Side-chain substitutions in a minibinder for a DUF86 protein

The only tryptophan in the target, a DUF86 domain-containing protein from Candidatus Poseidoniales, sits in a loop beside a largely helical surface. A 94-residue minibinder is modelled against this site, using two helices and the loop between them. All structures and outcomes here are computed, so each verdict comes from a prediction and none from an assay.

Target sequence: MLSGGNMLSIYLGRLKNQLQLVEECLELLVEARKFIDDGSEDQGFWALSLKERDIFCNEARFILDSLKLHLIGKINQVEVTSKMSSLKIKAMRYDARHAMEEGQ

Starting binder sequence: MENRRRRLRSAREAGLAAILGQLRRRLAKLASNPDVPSDPLKEVFFKFRAFYKRNRDSSSSSSSSDESVDAAEEKIEAAMENYDPSSLSDFDLA

Structure prediction before any mutation:
């Protein structure tokens, strides 16, 4: 709630950039999985067993998905805060509409 | 014939290593940002370190990556020095 929308806009841009980095990580993990899941009866890639490959891909993906959801939540919080600031400016007029609709 | 198979396997390993290197660099950018929660990122770094360490021993000794990534990993690793041996058992799941 400190300074104007410039600081909030910069912070929001940073969060969106981080979200894109997480999404790029997820895409790279999908590409790496293709090498792991190539299905070749050659050896396991880098001597990894089929089980180790599955664990790596699934656990890394789960963590990255969780981080993705976390960043989406932060972006939503910032956007709600920005909308609440705009509504604050109009809060003084809210009492006129409040009398019509709101009885709480 | 065996030389050809060895070269094909080495090329696949190089391709995967390049993808994992790109992934590691992006994780490092995320780790250098104070807005990113450190706990889930520590887990991803830990899994990469265990995986990367195993493959580095078998392939080659070239891992001069950016300093900010290594600093973040060392900081996270130091904060996790009490970590349970159960994370080491990931190597012996086979």
């Amino acid at each position: 709630m400190l300074s104007g929308g410039n600081m909030l806009s910069i912070y929001l841009g940073r969060l969106k950039n981080q979200l894109q980095l997480v999404e790029e990580c997820l895409e790279l993990l999908v590409e790496a999985r293709k090498f792991i899941d190539d299905g070749s009866e050659d050896q396991g890639f880098w001597a990894l067993s089929l089980k180790e490959r599955d664990i790596f891909c699934n656990e890394a993906r789960f963590i990255l998905d969780s981080l993705k959801l976390h960043l989406i939540g932060k972006i939503n919080q910032v956007e709600v805060t920005s909308k609440m600031s705009s509504l604050k400016i109009k809060a003084m007029r809210y009492d006129a509409r409040h009398a019509m609709e709101e009885g709480q | 014939m065996e030389n050809r198979r060895r070269r094909l396997r080495s090329a696949r390993e190089a391709g995967l290593a390049a993808i994992l290197g790109q992934l590691r660099r992006r994780l490092a950018k995320l780790a250098s940002n104070p807005d990113v929660p450190s706990d889930p990122l520590k887990e991803v770094f830990f899994k990469f370190r265990a995986f990367y360490k195993r493959n580095r021993d078998s392939s080659s000794s070239s891992s001069s990556s950016d300093e900010s990534v290594d600093a973040a990993e060392e900081k996270i690793e130091a904060a996790m020095e009490n970590y349970d041996p159960s994370s080491l058992s990931d190597f012996d799941l086979a």

Substitutions are always in the binder. Each mutant is made from, and compared with, the baseline, meaning the best design so far.

1. Would ordering L16V give a better binder than the starting design? Result: No, a worse one is predicted. Leu16, in the binder's first helix, rests against the target's Ala32, Phe35 and Trp46. Valine is shorter and less suited to a helix, so it may fail to fill this hydrophobic space. The mutant has no reliable modelled pose from which to read new contacts.

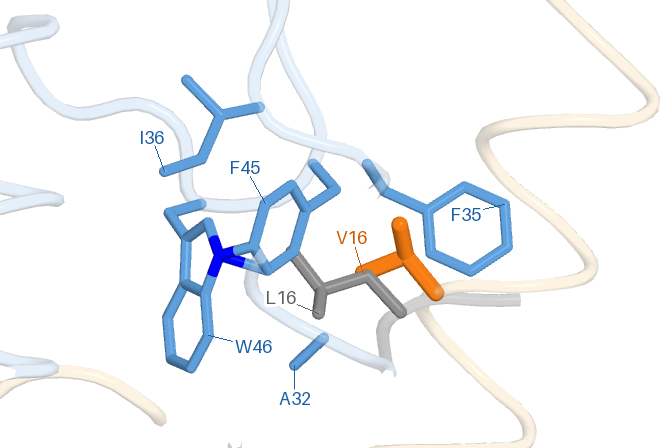
L16V near the target's Ala32, Phe35 and Trp46, with the old side chain gray, the new one orange and target residues blue. The close-ups each come from a single predicted structure, whose polar contacts are dashed; a bond that most other predictions lack is treated as absent in the text.

2. What is the verdict on I19P with R26A: tighter, looser or the same binding? Result: Looser, by prediction. In the first helix, Ile19 lies against the target's Leu28, Glu31, Ala32 and Phe35, while Arg26 runs along Leu21, Cys25 and Leu28 and forms a salt bridge with Glu24. Proline can disrupt the helix and alanine cannot make the bridge. Either could explain why the mutant cannot be placed with confidence.

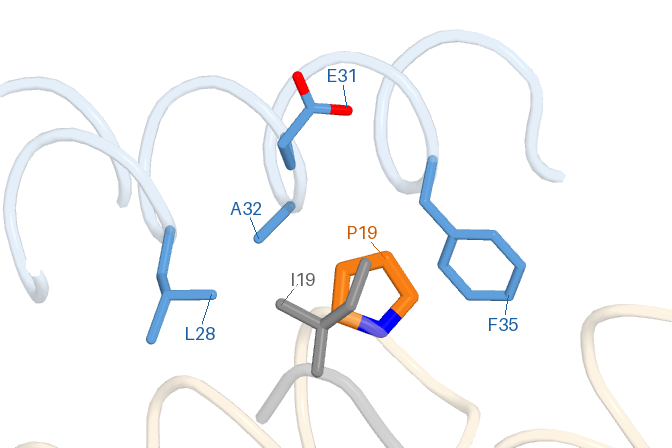
I19P beside the target's Leu28, Glu31, Ala32 and Phe35.

3. Is the mutant carrying L30F and P40W a stronger binder? Result: No, it is predicted to be weaker. Leu30, late in the first helix, nestles among the target's Gln18, Leu21 and Val22, and Pro40, in the second, only grazes Ile63. The new aromatic rings may crowd the interface, but the pose is uncertain and neither can be singled out.

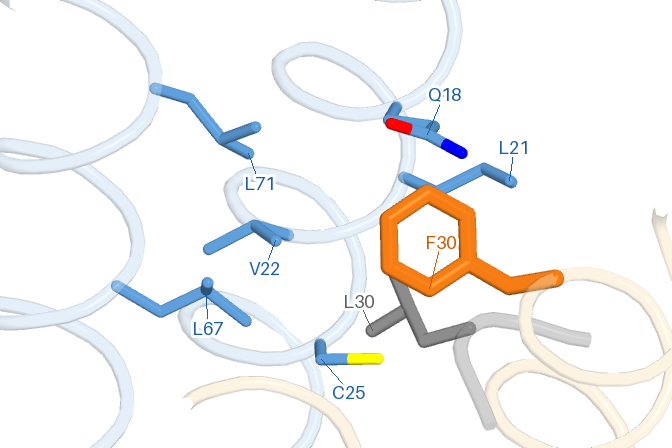
L30F with the target's Gln18, Leu21, Val22 and Leu67.

4. Should we expect I19P with F51A to boost binding? Result: No, expect a decline. Proline again replaces the binder's well-packed Ile19, while alanine removes the second-helix ring that meets the target's Trp46 and Leu48. No dependable pose emerges. Proline is a plausible culprit, being shared with mutant 2, but this pair cannot reveal what F51A does alone.

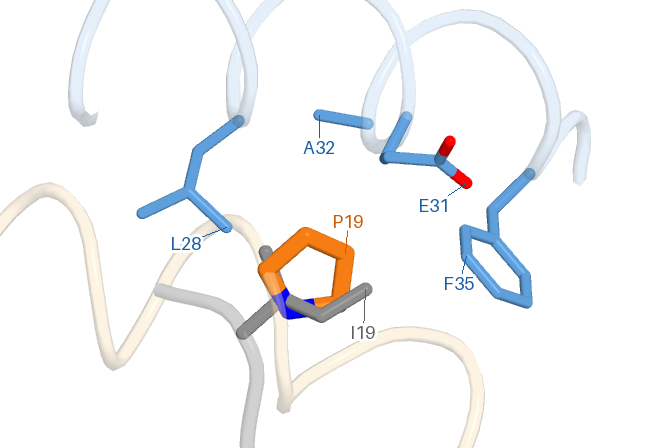
I19P facing the target's Leu28, Glu31, Ala32 and Phe35.

5. Would the I19M mutant bind more weakly than the baseline, or more strongly? Result: More weakly, the prediction suggests. Methionine is hydrophobic and comfortable in a helix, yet the binding arrangement becomes uncertain. With only one substitution involved, the inference is that the target's patch around Leu28 and Phe35 prefers isoleucine's compact, branched shape to a long, flexible chain.

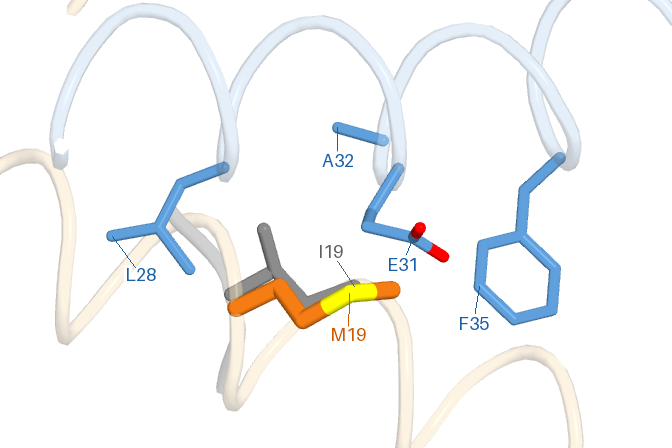
I19M alongside the target's Leu28, Glu31, Ala32 and Phe35.

6. Is complex formation favoured or disfavoured by E13L with A50P? Result: Neither; predicted formation is about the same. In the first helix, Leu13 leans on the target's Trp46 as Glu13 does, although the binder's Leu16 loses touch with that ring. Position 50, in the second helix, makes no consistent target contact as alanine or proline. The pair is tolerated but not kept.

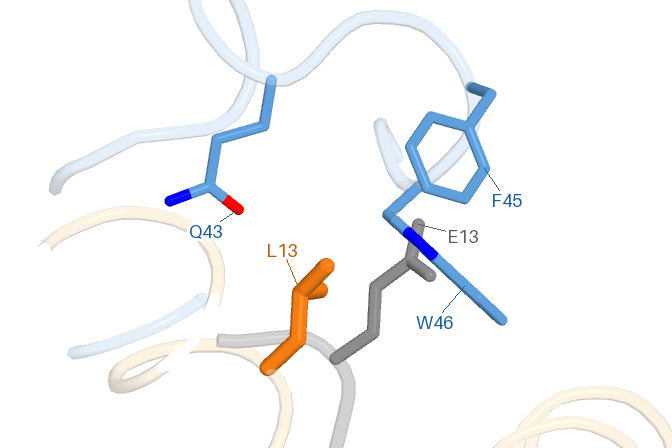
E13L next to the target's Gln43, Phe45 and Trp46.

7. Would ordering E13V with L20F give a better binder? Result: Yes, a better one is predicted. In the first helix, Val13 meets the target's Phe45 where Glu13 meets Trp46, and Phe20 has no stable contact in place of leucine's with Trp46 and Phe56. Elsewhere, the binder's Arg9, Asn33 and Phe48 reach the target's Phe45, Arg14 and Leu29 respectively, while binder Arg26 leaves Leu28. A nonpolar valine plausibly suits the aromatic loop, but the credit cannot be divided. Both substitutions enter the baseline.

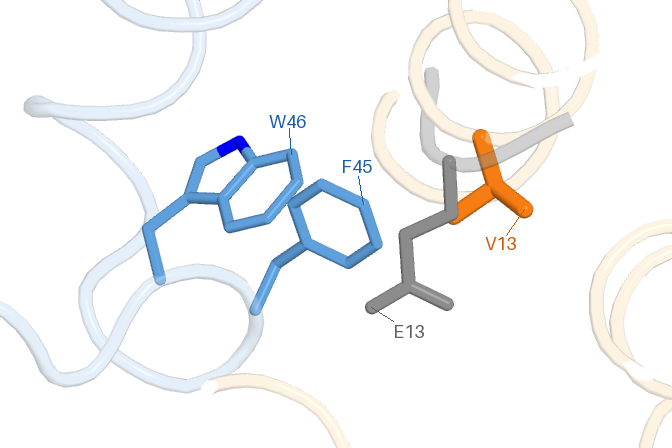
E13V by the target's Phe45 and Trp46.

8. Does I19R with L30N make binding tighter, looser or the same? Result: Much looser, in the prediction. The binder's Ile19 covers the target's Leu28, Ala32 and Phe35, and its Leu30 covers Leu21 and Val22. Charged arginine and polar asparagine are costly to bury against such surfaces, which may be why no convincing pose is found.

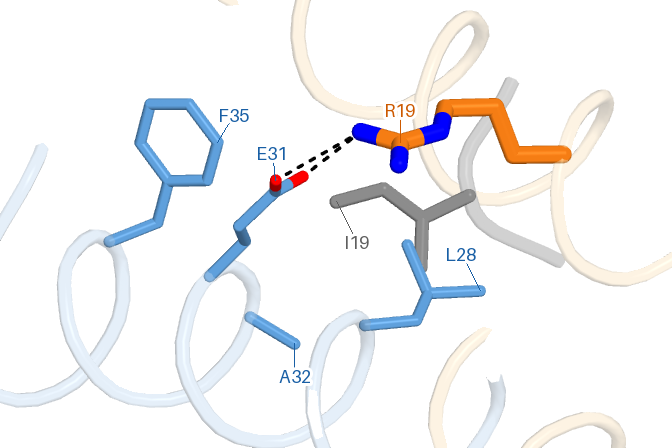
I19R near the target's Leu28, Glu31, Ala32 and Phe35.

9. Is the mutant with L23R and V36H a stronger binder? Result: No, it is predicted to be far weaker. Leu23, in the first helix, sits on the target's Cys25 and Leu28, and Val36, in the connecting loop, touches Gln18 and Leu67. Larger, polar side chains probably fit these mostly nonpolar spots poorly, though the uncertain pose leaves their separate effects unknown.

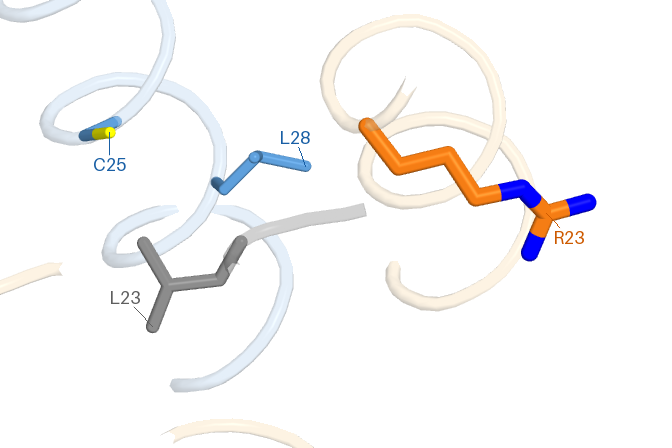
L23R, overlaid on the baseline's pose, with the target's Cys25 and Leu28.

10. Should we expect F51K with N55F to boost binding? Result: No, a decline is expected. In this baseline's second helix, Phe51 contacts the target's Ile36, Trp46, Leu48 and Phe56. Asn55 lies against Trp46 and Leu48 and hydrogen-bonds to the backbone of Ala47. Lysine brings a charge into hydrophobic surroundings, and phenylalanine adds bulk while giving up the hydrogen bond. Without a trustworthy pose, either remains a possible cause.

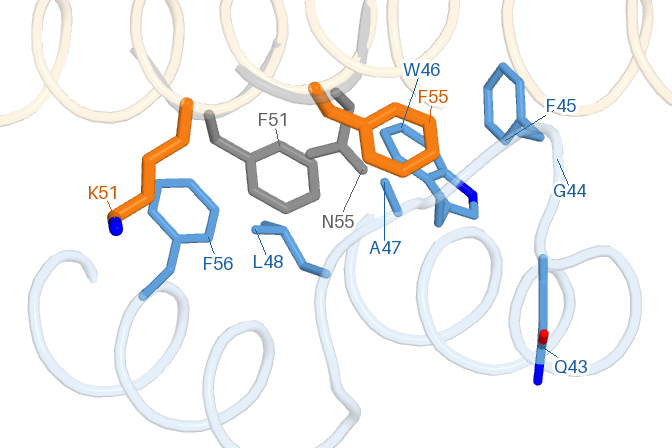
N55F and F51K, overlaid on the baseline's pose, with the target's Trp46, Ala47, Leu48 and Phe56.

11. Would L30T with P37L bind more weakly than the baseline, or more strongly? Result: Far more weakly, according to the prediction. Threonine offers less nonpolar surface than Leu30 to the target's Leu21 and Val22. The binder's Pro37 rests on the target's Leu67 and His70, and replacing it may also loosen the connecting loop. The mutant finds no assured placement. Every replacement of Leu30 so far has fared badly, though always with a companion substitution.

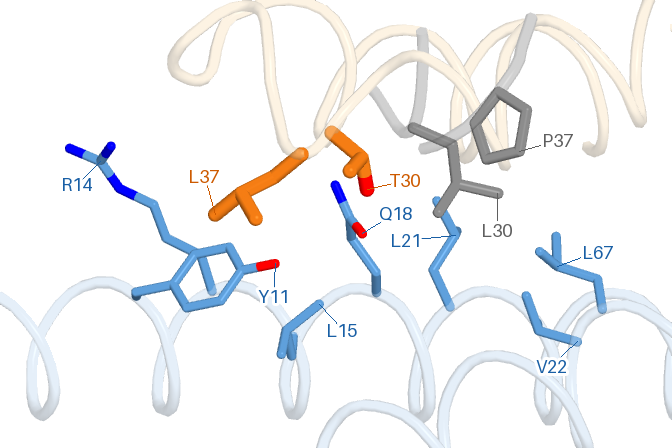
L30T and P37L among the target's Gln18, Leu21, Val22 and Leu67.

12. Is complex formation favoured or disfavoured by R5L with R9Y? Result: Disfavoured, as modelled. Early in the first helix, Arg5 just brushes the target's Asp42 and Arg9 lies on Phe45. Losing positive charge near an acidic loop could matter, but these sparse contacts explain little, and the mutant's pose is unresolved.

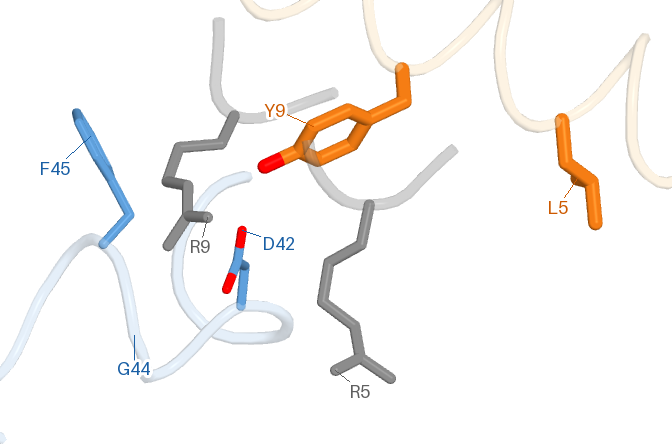
R9Y and R5L, overlaid on the baseline's pose, with the target's Asp42, Gly44 and Phe45.

13. Would ordering N55L give a better binder? Result: Yes, the prediction is for a better binder. Leu55, in the second helix, keeps asparagine's contact with the target's Trp46 but gives up Leu48 and the hydrogen bond to Ala47. The binder's Arg12 gains the target's Phe45, while its Asn33 loses Arg14. Leucine favours helices and may suit the hydrophobic loop well enough to outweigh the lost bond. This substitution is responsible on its own and joins the baseline.

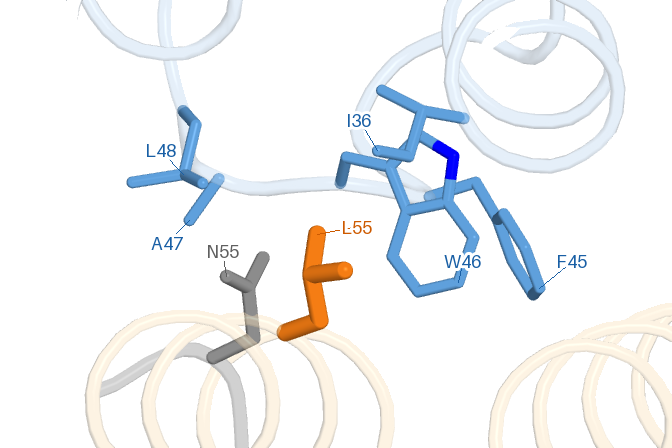
N55L beside the target's Trp46, Ala47 and Leu48.

14. What is the verdict on S58I: tighter, looser or the same? Result: About the same predicted binding. Ser58, in the second helix, touches the target's Ala47 and hydrogen-bonds to its backbone, whereas Ile58 leans on Leu48. The binder's Ser59 picks up the target's Phe45, but Arg12 loses Gly39 and Phe45, and Arg54 loses Leu48. Gains and losses seem to cancel, and serine stays.

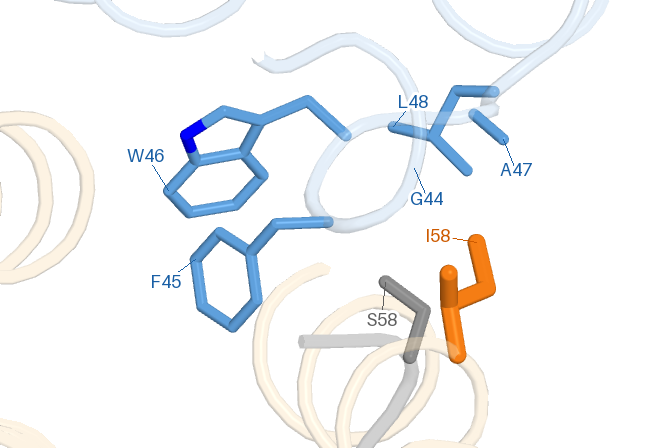
S58I near the target's Phe45, Ala47 and Leu48.

15. Is the K47H mutant a stronger binder? Result: No, it is predicted to bind about as well. Lys47, in the second helix, lies against the target's Ile63 and forms a salt bridge with Glu59. Histidine still touches Glu59 but makes no bridge. The binder's Glu43 also loses Ile63, while its Arg12 gains the target's Asp42 and drops a hydrogen bond to Asp38. The bridge appears dispensable here, but the baseline keeps lysine.

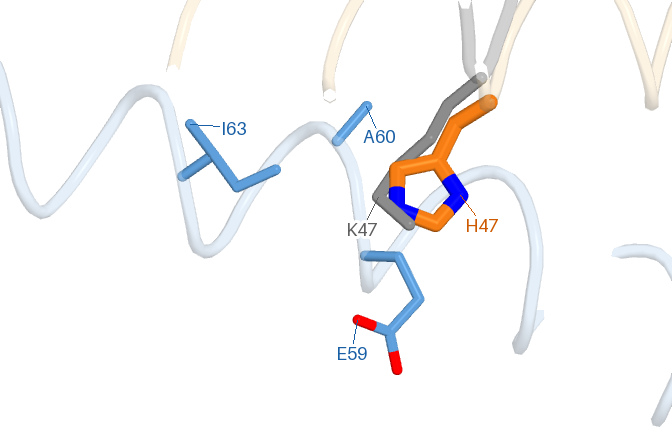
K47H with the target's Glu59, Ala60 and Ile63.

16. Should we expect V44L to boost binding? Result: Yes, a boost is predicted. Val44, in the second helix, contacts the target's Ile63 and Leu64, and leucine keeps both while extending to Ala60. The binder's Asp35 also gains the target's Leu15, although its Arg12 loses Gly39 and the hydrogen bond to Asp38. The longer side chain probably fills this hydrophobic patch more completely. V44L is carried forward.

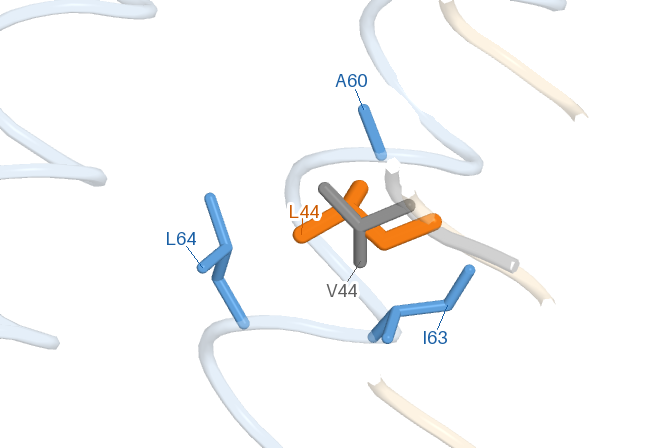
V44L against the target's Ala60, Ile63 and Leu64.

17. Would A50P with F51A bind more weakly than the baseline, or more strongly? Result: More strongly, the prediction indicates. In the second helix, Phe51 contacts the target's Ile36, Leu48, Arg53 and Phe56, whereas Ala51 only skims Leu48 and Glu52. Pro50 grazes Glu52, where alanine has no regular partner. The binder's Phe20, Leu41 and Lys47 gain the target's Leu48, Leu67 and Ile55 respectively. Lost are binder Arg12's salt bridge to Asp38, Asp35's backbone hydrogen bond to Lys74 and Pro37's contact with His70. Removing the ring may let the helices settle differently, but neither substitution is tested alone. Both are kept.

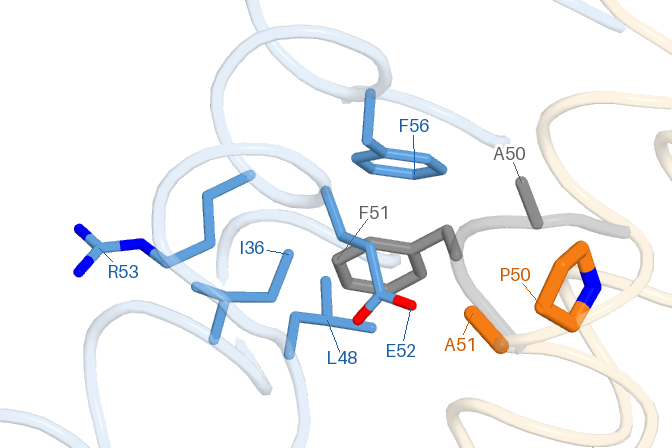
F51A and A50P with the target's Ile36, Leu48, Glu52, Arg53 and Phe56.

The best design overall is mutant 17, which combines E13V, L20F, V44L, A50P, F51A and N55L. It is predicted to bind far better than the starting design, and its interface is modelled with confidence.

Final binder sequence: MENRRRRLRSARVAGLAAIFGQLRRRLAKLASNPDVPSDPLKELFFKFRPAYKRLRDSSSSSSSSDESVDAAEEKIEAAMENYDPSSLSDFDLA

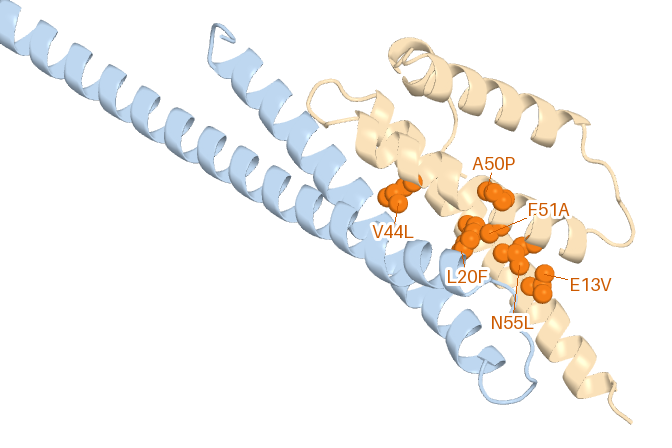
The final complex, with the target pale blue, the binder pale orange and side chains that differ from the start as orange spheres.

The predictions favour a well-fitted hydrophobic face on the binder's first helix. Leu16 and Ile19 cover the target's patch around Ala32 and Phe35, and even conservative replacements there lower predicted binding. Leu23 on the target's Cys25 and Leu28, and Leu30 on Leu21 and Val22, also look worth keeping, as do Val36 and Pro37 in the binder's loop, although that evidence comes from paired substitutions.

On the second helix, the clearest preferences are leucine at 44, against the target's Ala60 and Ile63, and leucine at 55, beside Ala47 in the final model. Val13 with Phe20, and Pro50 with Ala51, are favoured as pairs, with Val13 ending up on the target's Phe45 and Phe20 on Leu48 and Phe56. Around this core, the binder's Arg26, Asp35, Lys47 and Arg54 form salt bridges with the target's Glu24, Arg14, Glu59 and Glu52 respectively, though the one from Lys47 appears optional.

The predictions argue against proline at 19, charged or polar side chains on the hydrophobic face, and the assumption that more bulk always helps. They favour nonpolar side chains sized to each patch, with charges left around the rim.